# Fitting a helical minibinder to a cupin domain

A strand valine stands out at this site, offering a binder both a hydrophobic side chain to cover and a backbone to hydrogen-bond with. It belongs to the target, a cupin domain-containing protein from Micrococcales, of which this sequence may be a single domain.

Target: MRVVTLPRRRIEAFASSGVVMDFLPTVTGGRTGVRLARIDAGGTLGRHRAPTRQMFAVVEGTGVVSTTGYPDVVVGVGQAVLWEPGEDHETRAGTAMLVAVVELDGDLELGPEHVLGEVPGPS

Starting 93-residue minibinder: SKDDDGLYYSFSKGKYPNSKEGEKIAKSKLEVILDFYEEIKDEDPERAEKFVKNPVLMEQAKFLIEYLKDKNPELVKKALKRMPEVKEYIKKQ

Predicted structure:
């Protein structure tokens, strides 16, 4: 499990106003599935095993992520959790959450801006 | 702007910009830490003990308190009262 940051930029190009964009890592190769999870405040996305590499990008809200073998962490807007296949995890929403869930069998391109918030594991 | 640039790097380095958006996110995170701890104290005491002994979480809580102490002192007082473990963690640093 890794916790990465999503660079956030105010977009002023093309006469844009009031636009803030979070930049997720680029997905390359393989098959990619993208879903949106809406979790009510106090809701739980129950403990399950990641079937593939998974990116759990927090769009709105704040929650506690528990991954077996790792310390619990609080995550919110501008962060993503990355799971490798087989990692067992759950999310408890503190507030209502909107999460982009990206399942992939290819690669994530992680830049310096993504890796600064990495959570240490027990390994 | 300066606040926008600070926002991009605050999340990666555990810093939040001096802005209403940064205060809202930091407030939400600290509130969620406190509410989750209160909930698990009754439901799962073993997990509650691990939660407050978790150095990653304590570092997150410490940073949020340092950021919020002049911006939301009432929430900081509540945090130190409800999670005295974070107060002890700060003293040991």

All structures here are predicted, and each mutation's effect is computed from them rather than measured. Every candidate mutates the incumbent, the best binder so far.

## 1. Y8F, S12K, N18D

In binder helix 1, Tyr8 rests on target Pro7 and Arg8 and hydrogen-bonds to the Arg8 backbone. Ser12 grazes target Leu116 and Gly117, while loop residue Asn18 has no steady partner.

Predicted affinity is about unchanged, and the incumbent stays. The pose shifts, Phe8 only brushes target Gly117, and the other new residues make no lasting contact. The tyrosine's hydrogen bond appears dispensable.

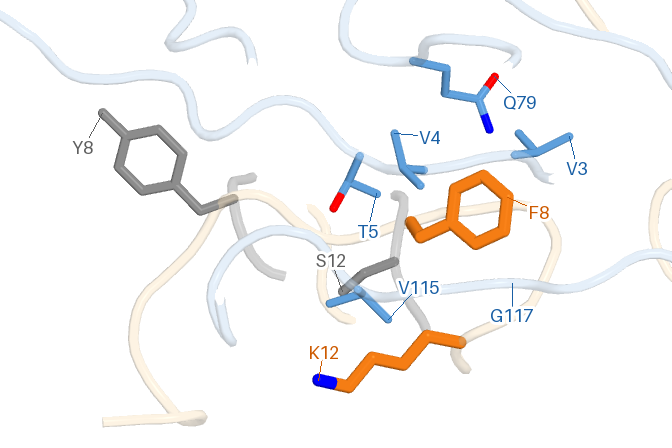
Y8F and S12K near target Val3, Thr5 and Gly117, with the old binder laid onto the new pose (old side chains gray, new orange, target residues blue). Only one of the repeated predictions is pictured each time, with dashes for its possible hydrogen bonds; only those that persist from model to model count as bonds in the text.

## 2. V32Q, E39S, I40F

In binder helix 2, Val32 sits against target Thr62, Gly63 and Gly94, and Glu39 forms a salt bridge with target Arg92. Ile40 has no stable contact.

The modelled interface deteriorates sharply, and the candidate is dropped. It cannot be placed reliably, so its contacts are unknown. A long polar glutamine may fit poorly against the glycines, and serine cannot keep the salt bridge, but neither effect is isolated.

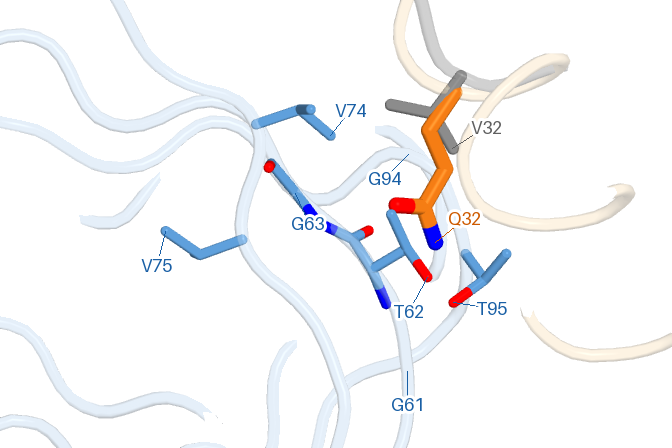
V32Q laid onto the earlier pose, beside target Thr62, Gly63, Val74 and Gly94.

## 3. V32T

Binder Val32, lying on target Thr62, Gly63 and Gly94, trades a methyl group for a hydroxyl.

Predicted affinity holds level, so valine stays. Threonine keeps those partners and adds target Val74, while binder Tyr8 loses its packing against target Arg8. A small branched shape may matter more here than strict hydrophobicity.

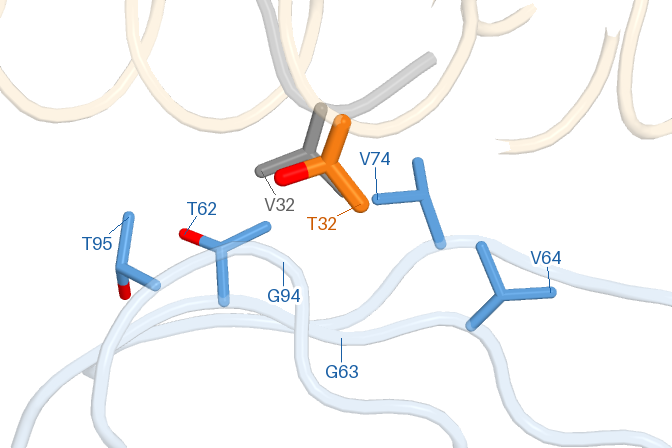
V32T among target Thr62, Gly63, Val74 and Gly94.

## 4. S12F, E39Y, R47Q

Binder Ser12 skims target Leu116 and Gly117. Glu39 pairs with target Arg92, and Arg47, in helix 3, with target Asp72 and Glu90.

Predicted affinity falls steeply, and the incumbent stands. In a shifted pose, Tyr39 lies on target Ala41, Gly94 and Thr95. Gln47 meets target Arg92 and hydrogen-bonds to the Ala93 backbone, while Phe12 finds no partner. These contacts probably fail to repay the lost salt bridges.

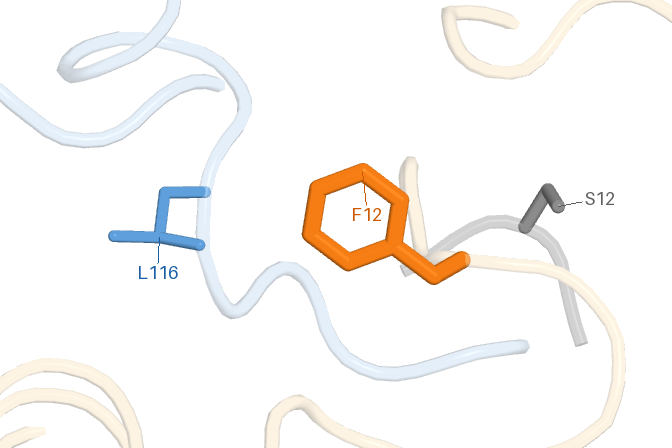
S12F near target Leu116, with the old binder laid onto the new pose.

## 5. I25V

Binder Ile25, in helix 2, leans on target Val77.

The modelled interface is essentially as good as before, and isoleucine stays. The shorter valine hardly reaches Val77. Binder Lys29 gains target Gly76, while binder Lys13 loses target Leu116. Close packing at position 25 seems to contribute little.

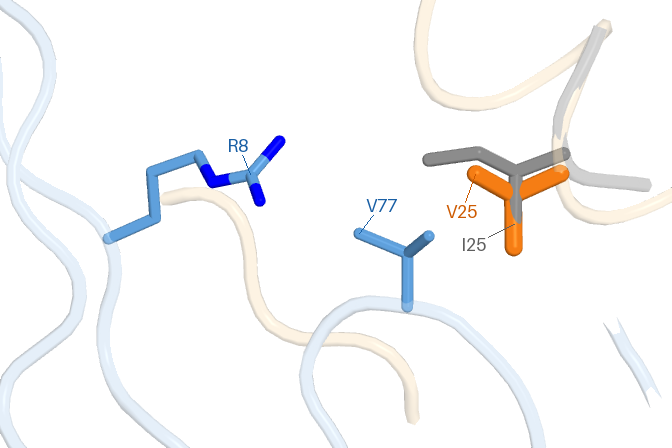
I25V beside target Arg8 and Val77.

## 6. S10K, Y16D, S28E

Binder Ser10 in helix 1 and Tyr16 in the following loop have no steady contacts. Ser28, in helix 2, hydrogen-bonds to target Thr62.

The modelled interface improves, making this the incumbent. The pose shifts: Lys10 lies against target Phe14, and Asp16 forms a salt bridge with target Arg9. Glu28 packs against target Gly61, Thr62 and Thr95, hydrogen-bonding to both the backbone and side chain of Thr62. Elsewhere, helix 1 gains hydrophobic contacts with target Ile11, Phe14 and Phe23. Glutamate's reach, the new charge pair and the repacking could each contribute.

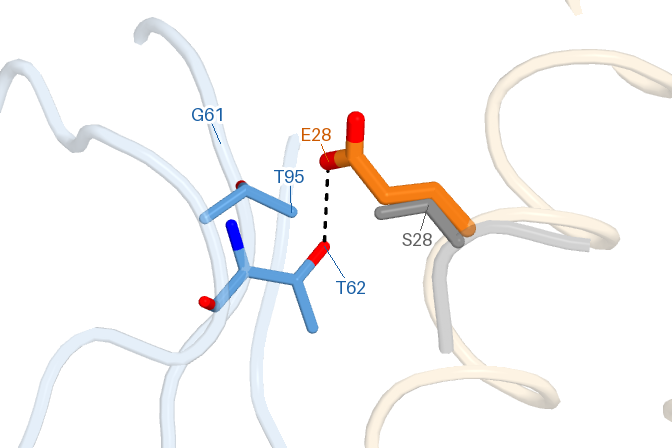
S28E with target Gly61, Thr62 and Thr95.

## 7. L7A, N18H, E21P

Binder Leu7, in helix 1, contacts target Phe14, and Asn18 grazes target Arg10. Glu21, in helix 2, pairs with target Arg8.

The combination is predicted to weaken binding and is set aside. The pose moves, and none of the new residues holds a contact. Lost packing and a lost salt bridge are plausible causes, and proline may also disturb the helix.

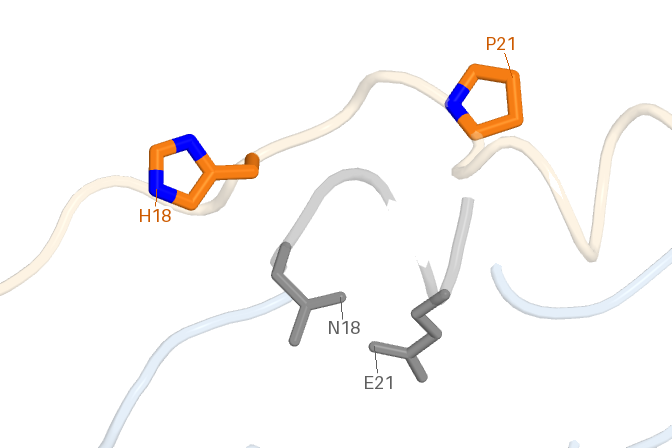
N18H and E21P, with the old binder laid onto the new pose and no target residue close enough to draw.

## 8. V56L

Binder Val56, in helix 4, rests on target Pro120.

Predicted affinity rises, and Leu56 is carried forward. The leucine packs against target Val3, suggesting that its extra length reaches hydrophobic surface that valine covers poorly. Here the gain belongs to a single mutation.

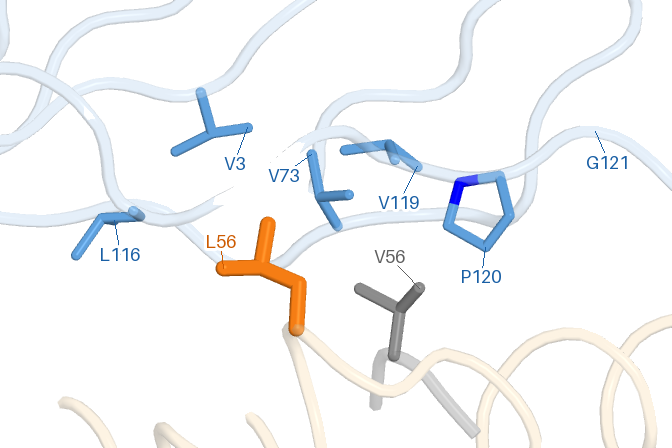
V56L among target Val3, Val73, Leu116 and Pro120.

## 9. K2F, Y8N, F11R

Near the binder's N-terminus, Lys2 sits close to the like-charged target Arg9. Tyr8 now contacts target Phe23, and Phe11 brushes target Val77 and Gly78.

Predicted affinity scarcely moves, leaving the incumbent in place. In a shifted pose, Phe2 nestles against target Ile11, Phe14 and Met21. Asn8 only grazes target Arg9, and Arg11 has no steady partner. Aromatic packing gained at one position may offset that lost at another.

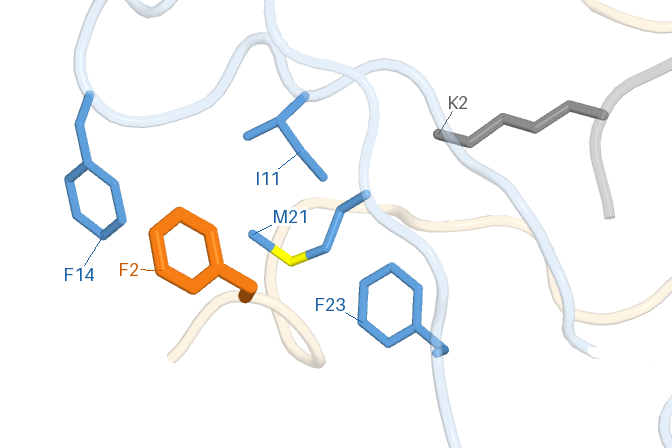
K2F near target Ile11, Phe14, Met21 and Phe23, with the old binder laid onto the new pose.

## 10. Y8D, Y9V, F36R

Binder Tyr8 lies on target Phe23, and Tyr9 skims target Thr5. Phe36, in helix 2, covers target Val64 and Asp72.

The modelled interface deteriorates greatly, so none is kept. The pose shifts, Asp8 makes only glancing contacts, and Val9 holds none. Arg36 leaves Val64 and presses against target Arg92, while binder Phe51 loses target Asp72. Replacing hydrophobic cover with charge repulsion is a likely cause, though the helix 1 mutations may share the blame.

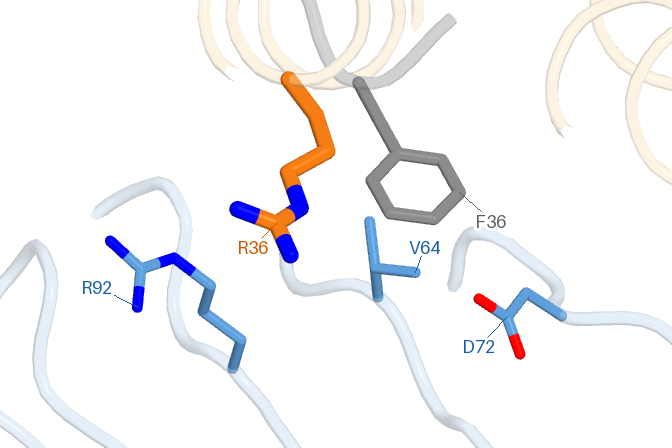
F36R with target Val64, Asp72 and Arg92.

## 11. G6V, Y9F, K50R

Binder Gly6, in helix 1, has no steady contact. Tyr9 lightly touches target Thr5, as Lys50 in helix 3 does target Pro71.

The modelled interface neither improves nor deteriorates appreciably, and the incumbent remains. Despite a shifted pose, Phe9 and Arg50 keep the same faint contacts, and Val6 just reaches target Arg9. These positions look peripheral.

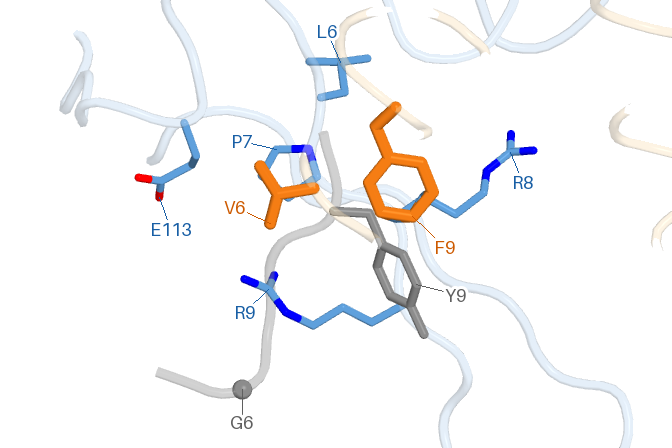
Y9F and G6V near target Pro7, Arg8 and Arg9, with the old binder laid onto the new pose.

## 12. Y8F, Y9F, K10D

Binder Tyr8 rests on target Phe23, while Tyr9 and Lys10 graze target Thr5.

Predicted affinity stays much the same, and the mutations are not adopted. Phe8 brushes target Thr26, Phe9 settles on target Phe14, and Asp10 has no lasting partner. Helix 1 seems able to exchange contacts at little cost.

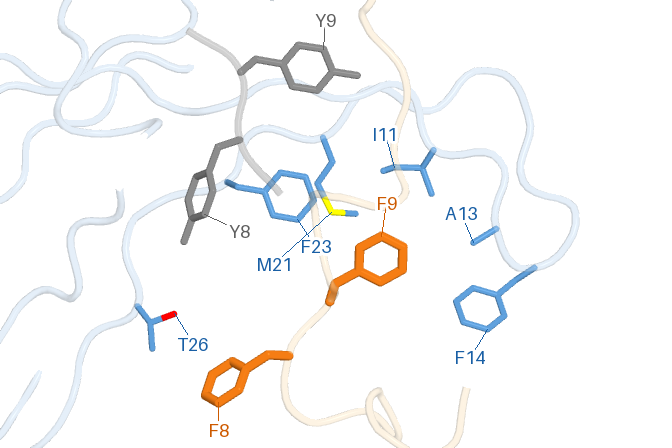
Y9F and Y8F near target Phe14, Phe23 and Thr26, with the old binder laid onto the new pose.

## 13. K29F, E59L, R82E

Binder Lys29, in helix 2, touches target Gly76 and hydrogen-bonds to target Gln79 and the Val77 backbone. Glu59 in helix 4 and Arg82 in helix 5 lack steady contacts.

This set is predicted to strengthen binding and becomes the incumbent. The pose shifts, and Phe29 spreads across target Thr62, Val74, Val75, Gly76 and Gln79. Leu59 merely grazes target Leu116, Glu82 has no partner, and Glu28 loses its packing and side-chain hydrogen bond with target Thr62. The ring's broad cover of the strands is the likeliest source of the gain, although it is not tested alone.

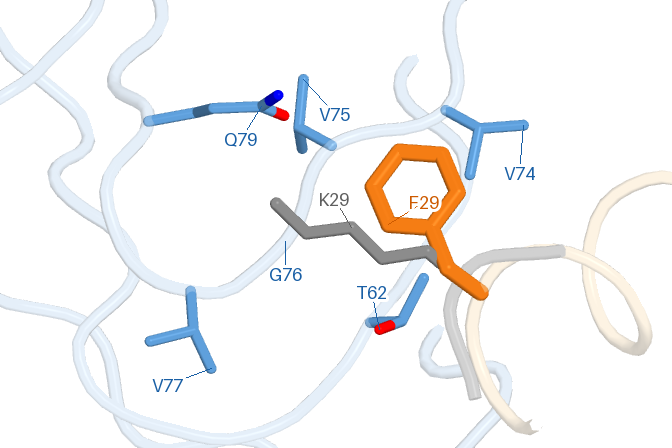
K29F with target Thr62, Val74, Val75, Gly76 and Gln79.

## 14. D5M, F29L, K50R

Binder loop residue Asp5 skims target Pro7, Arg8 and Arg9. Phe29 covers the patch around target Val74, and Lys50 brushes target Pro71.

Predicted affinity falls, and the incumbent is retained. In a shifted pose, Leu29 keeps only target Thr62 and Val75. Met5 has no stable contact, and Arg50 still brushes Pro71. Since K50R appeared in a neutral candidate earlier, leucine's smaller footprint is the main suspect, with D5M not excluded.

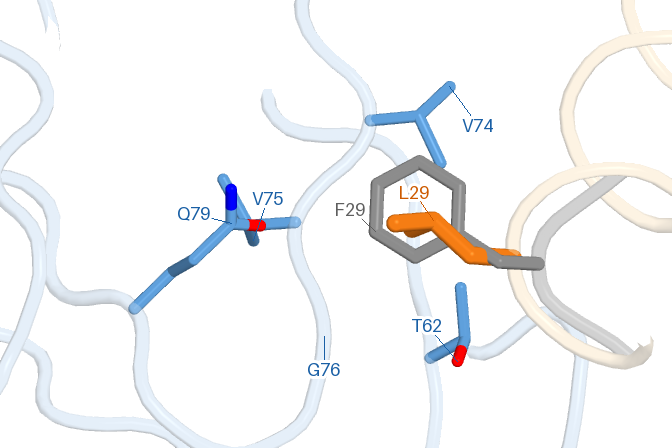
F29L beside target Thr62, Val74, Val75, Gly76 and Gln79.

## 15. F11G, F36Y, F51H

Binder Phe11 now has no steady contact. Phe36 lies on target Val64 and Asp72, and Phe51, in helix 3, on target Asp72 and Val74.

The candidate is predicted to weaken binding greatly and is discarded. Tyr36 keeps its partners and adds a hydrogen bond to Asp72, but His51 hardly reaches its own, and Gly11 has none. The shifted pose also brings binder Arg47 near the target's own Arg47. Lost packing, charge repulsion, the cost of burying a hydroxyl and a helix loosened by glycine are all possible causes.

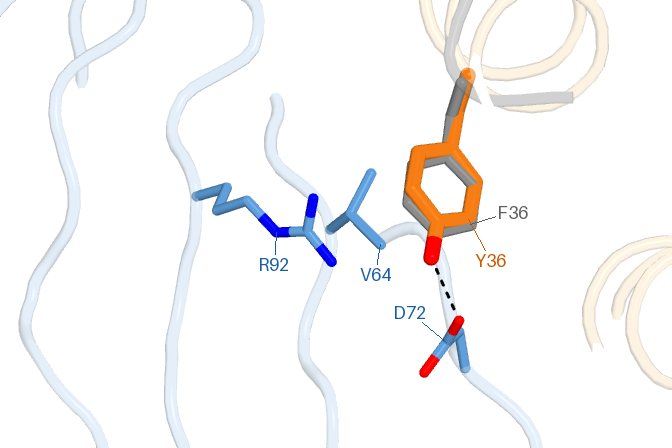
F36Y with target Val64, Asp72 and Arg92.

## 16. F29Q, E39D, N54Q

Binder Phe29 spans the target's Val74 patch, Glu39 pairs with target Arg92, and loop residue Asn54 contacts target Pro71.

The modelled interface deteriorates, so the incumbent stays. The pose moves, Gln29 retains only target Thr62, and Asp39 loses the salt bridge. Gln54 keeps Pro71 and hydrogen-bonds to the target's Asp72 backbone. That bond apparently cannot make up for the missing ring and the shorter acid.

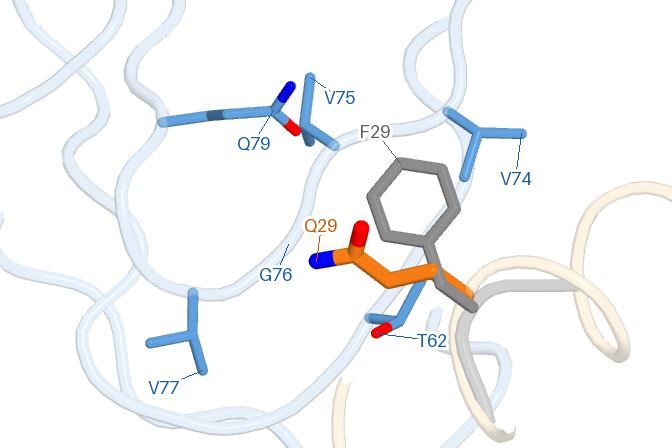
F29Q near target Thr62, Val74, Gly76 and Gln79.

## What this target wants from a binder

Candidate 13 is the best overall, with a confidently modelled interface far better than the starting one. It carries S10K, Y16D, S28E, K29F, V56L, E59L and R82E.

Final design: SKDDDGLYYKFSKGKDPNSKEGEKIAKEFLEVILDFYEEIKDEDPERAEKFVKNPLLMLQAKFLIEYLKDKNPELVKKALKEMPEVKEYIKKQ

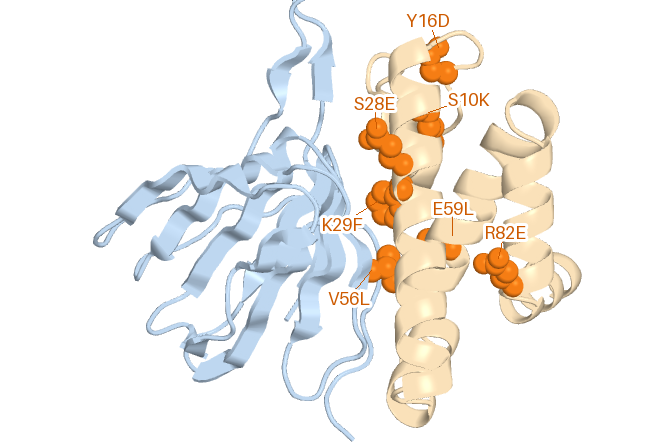
The final complex, with the target pale blue, the binder pale orange and side chains that differ from the start as orange spheres.

The predictions favor hydrophobic cover over the strands around target Val74. Binder Phe29, Val32, Ile33 and Phe51 gather on that valine, while Gln60 hydrogen-bonds to its backbone. Phenylalanine is favored at binder positions 29, 36 and 51, though the evidence comes from combined mutations. Position 32 accepts a small branched residue, valine or threonine, and position 56 prefers leucine to valine, reaching target Val3.

Around this core, the predictions favor keeping the salt bridges from binder Glu39 to target Arg92 and from binder Arg47 to target Asp72. Helix 1 tolerates more variation, and the contacts first made by binder Lys10 and Asp16 do not persist in the final interface.

The modelled losses argue against shrinking the core aromatics or making them polar, placing a positive charge beside target Arg92, and giving up those salt bridges. An added hydrogen bond does not rescue predicted affinity in the candidates that surrender core packing.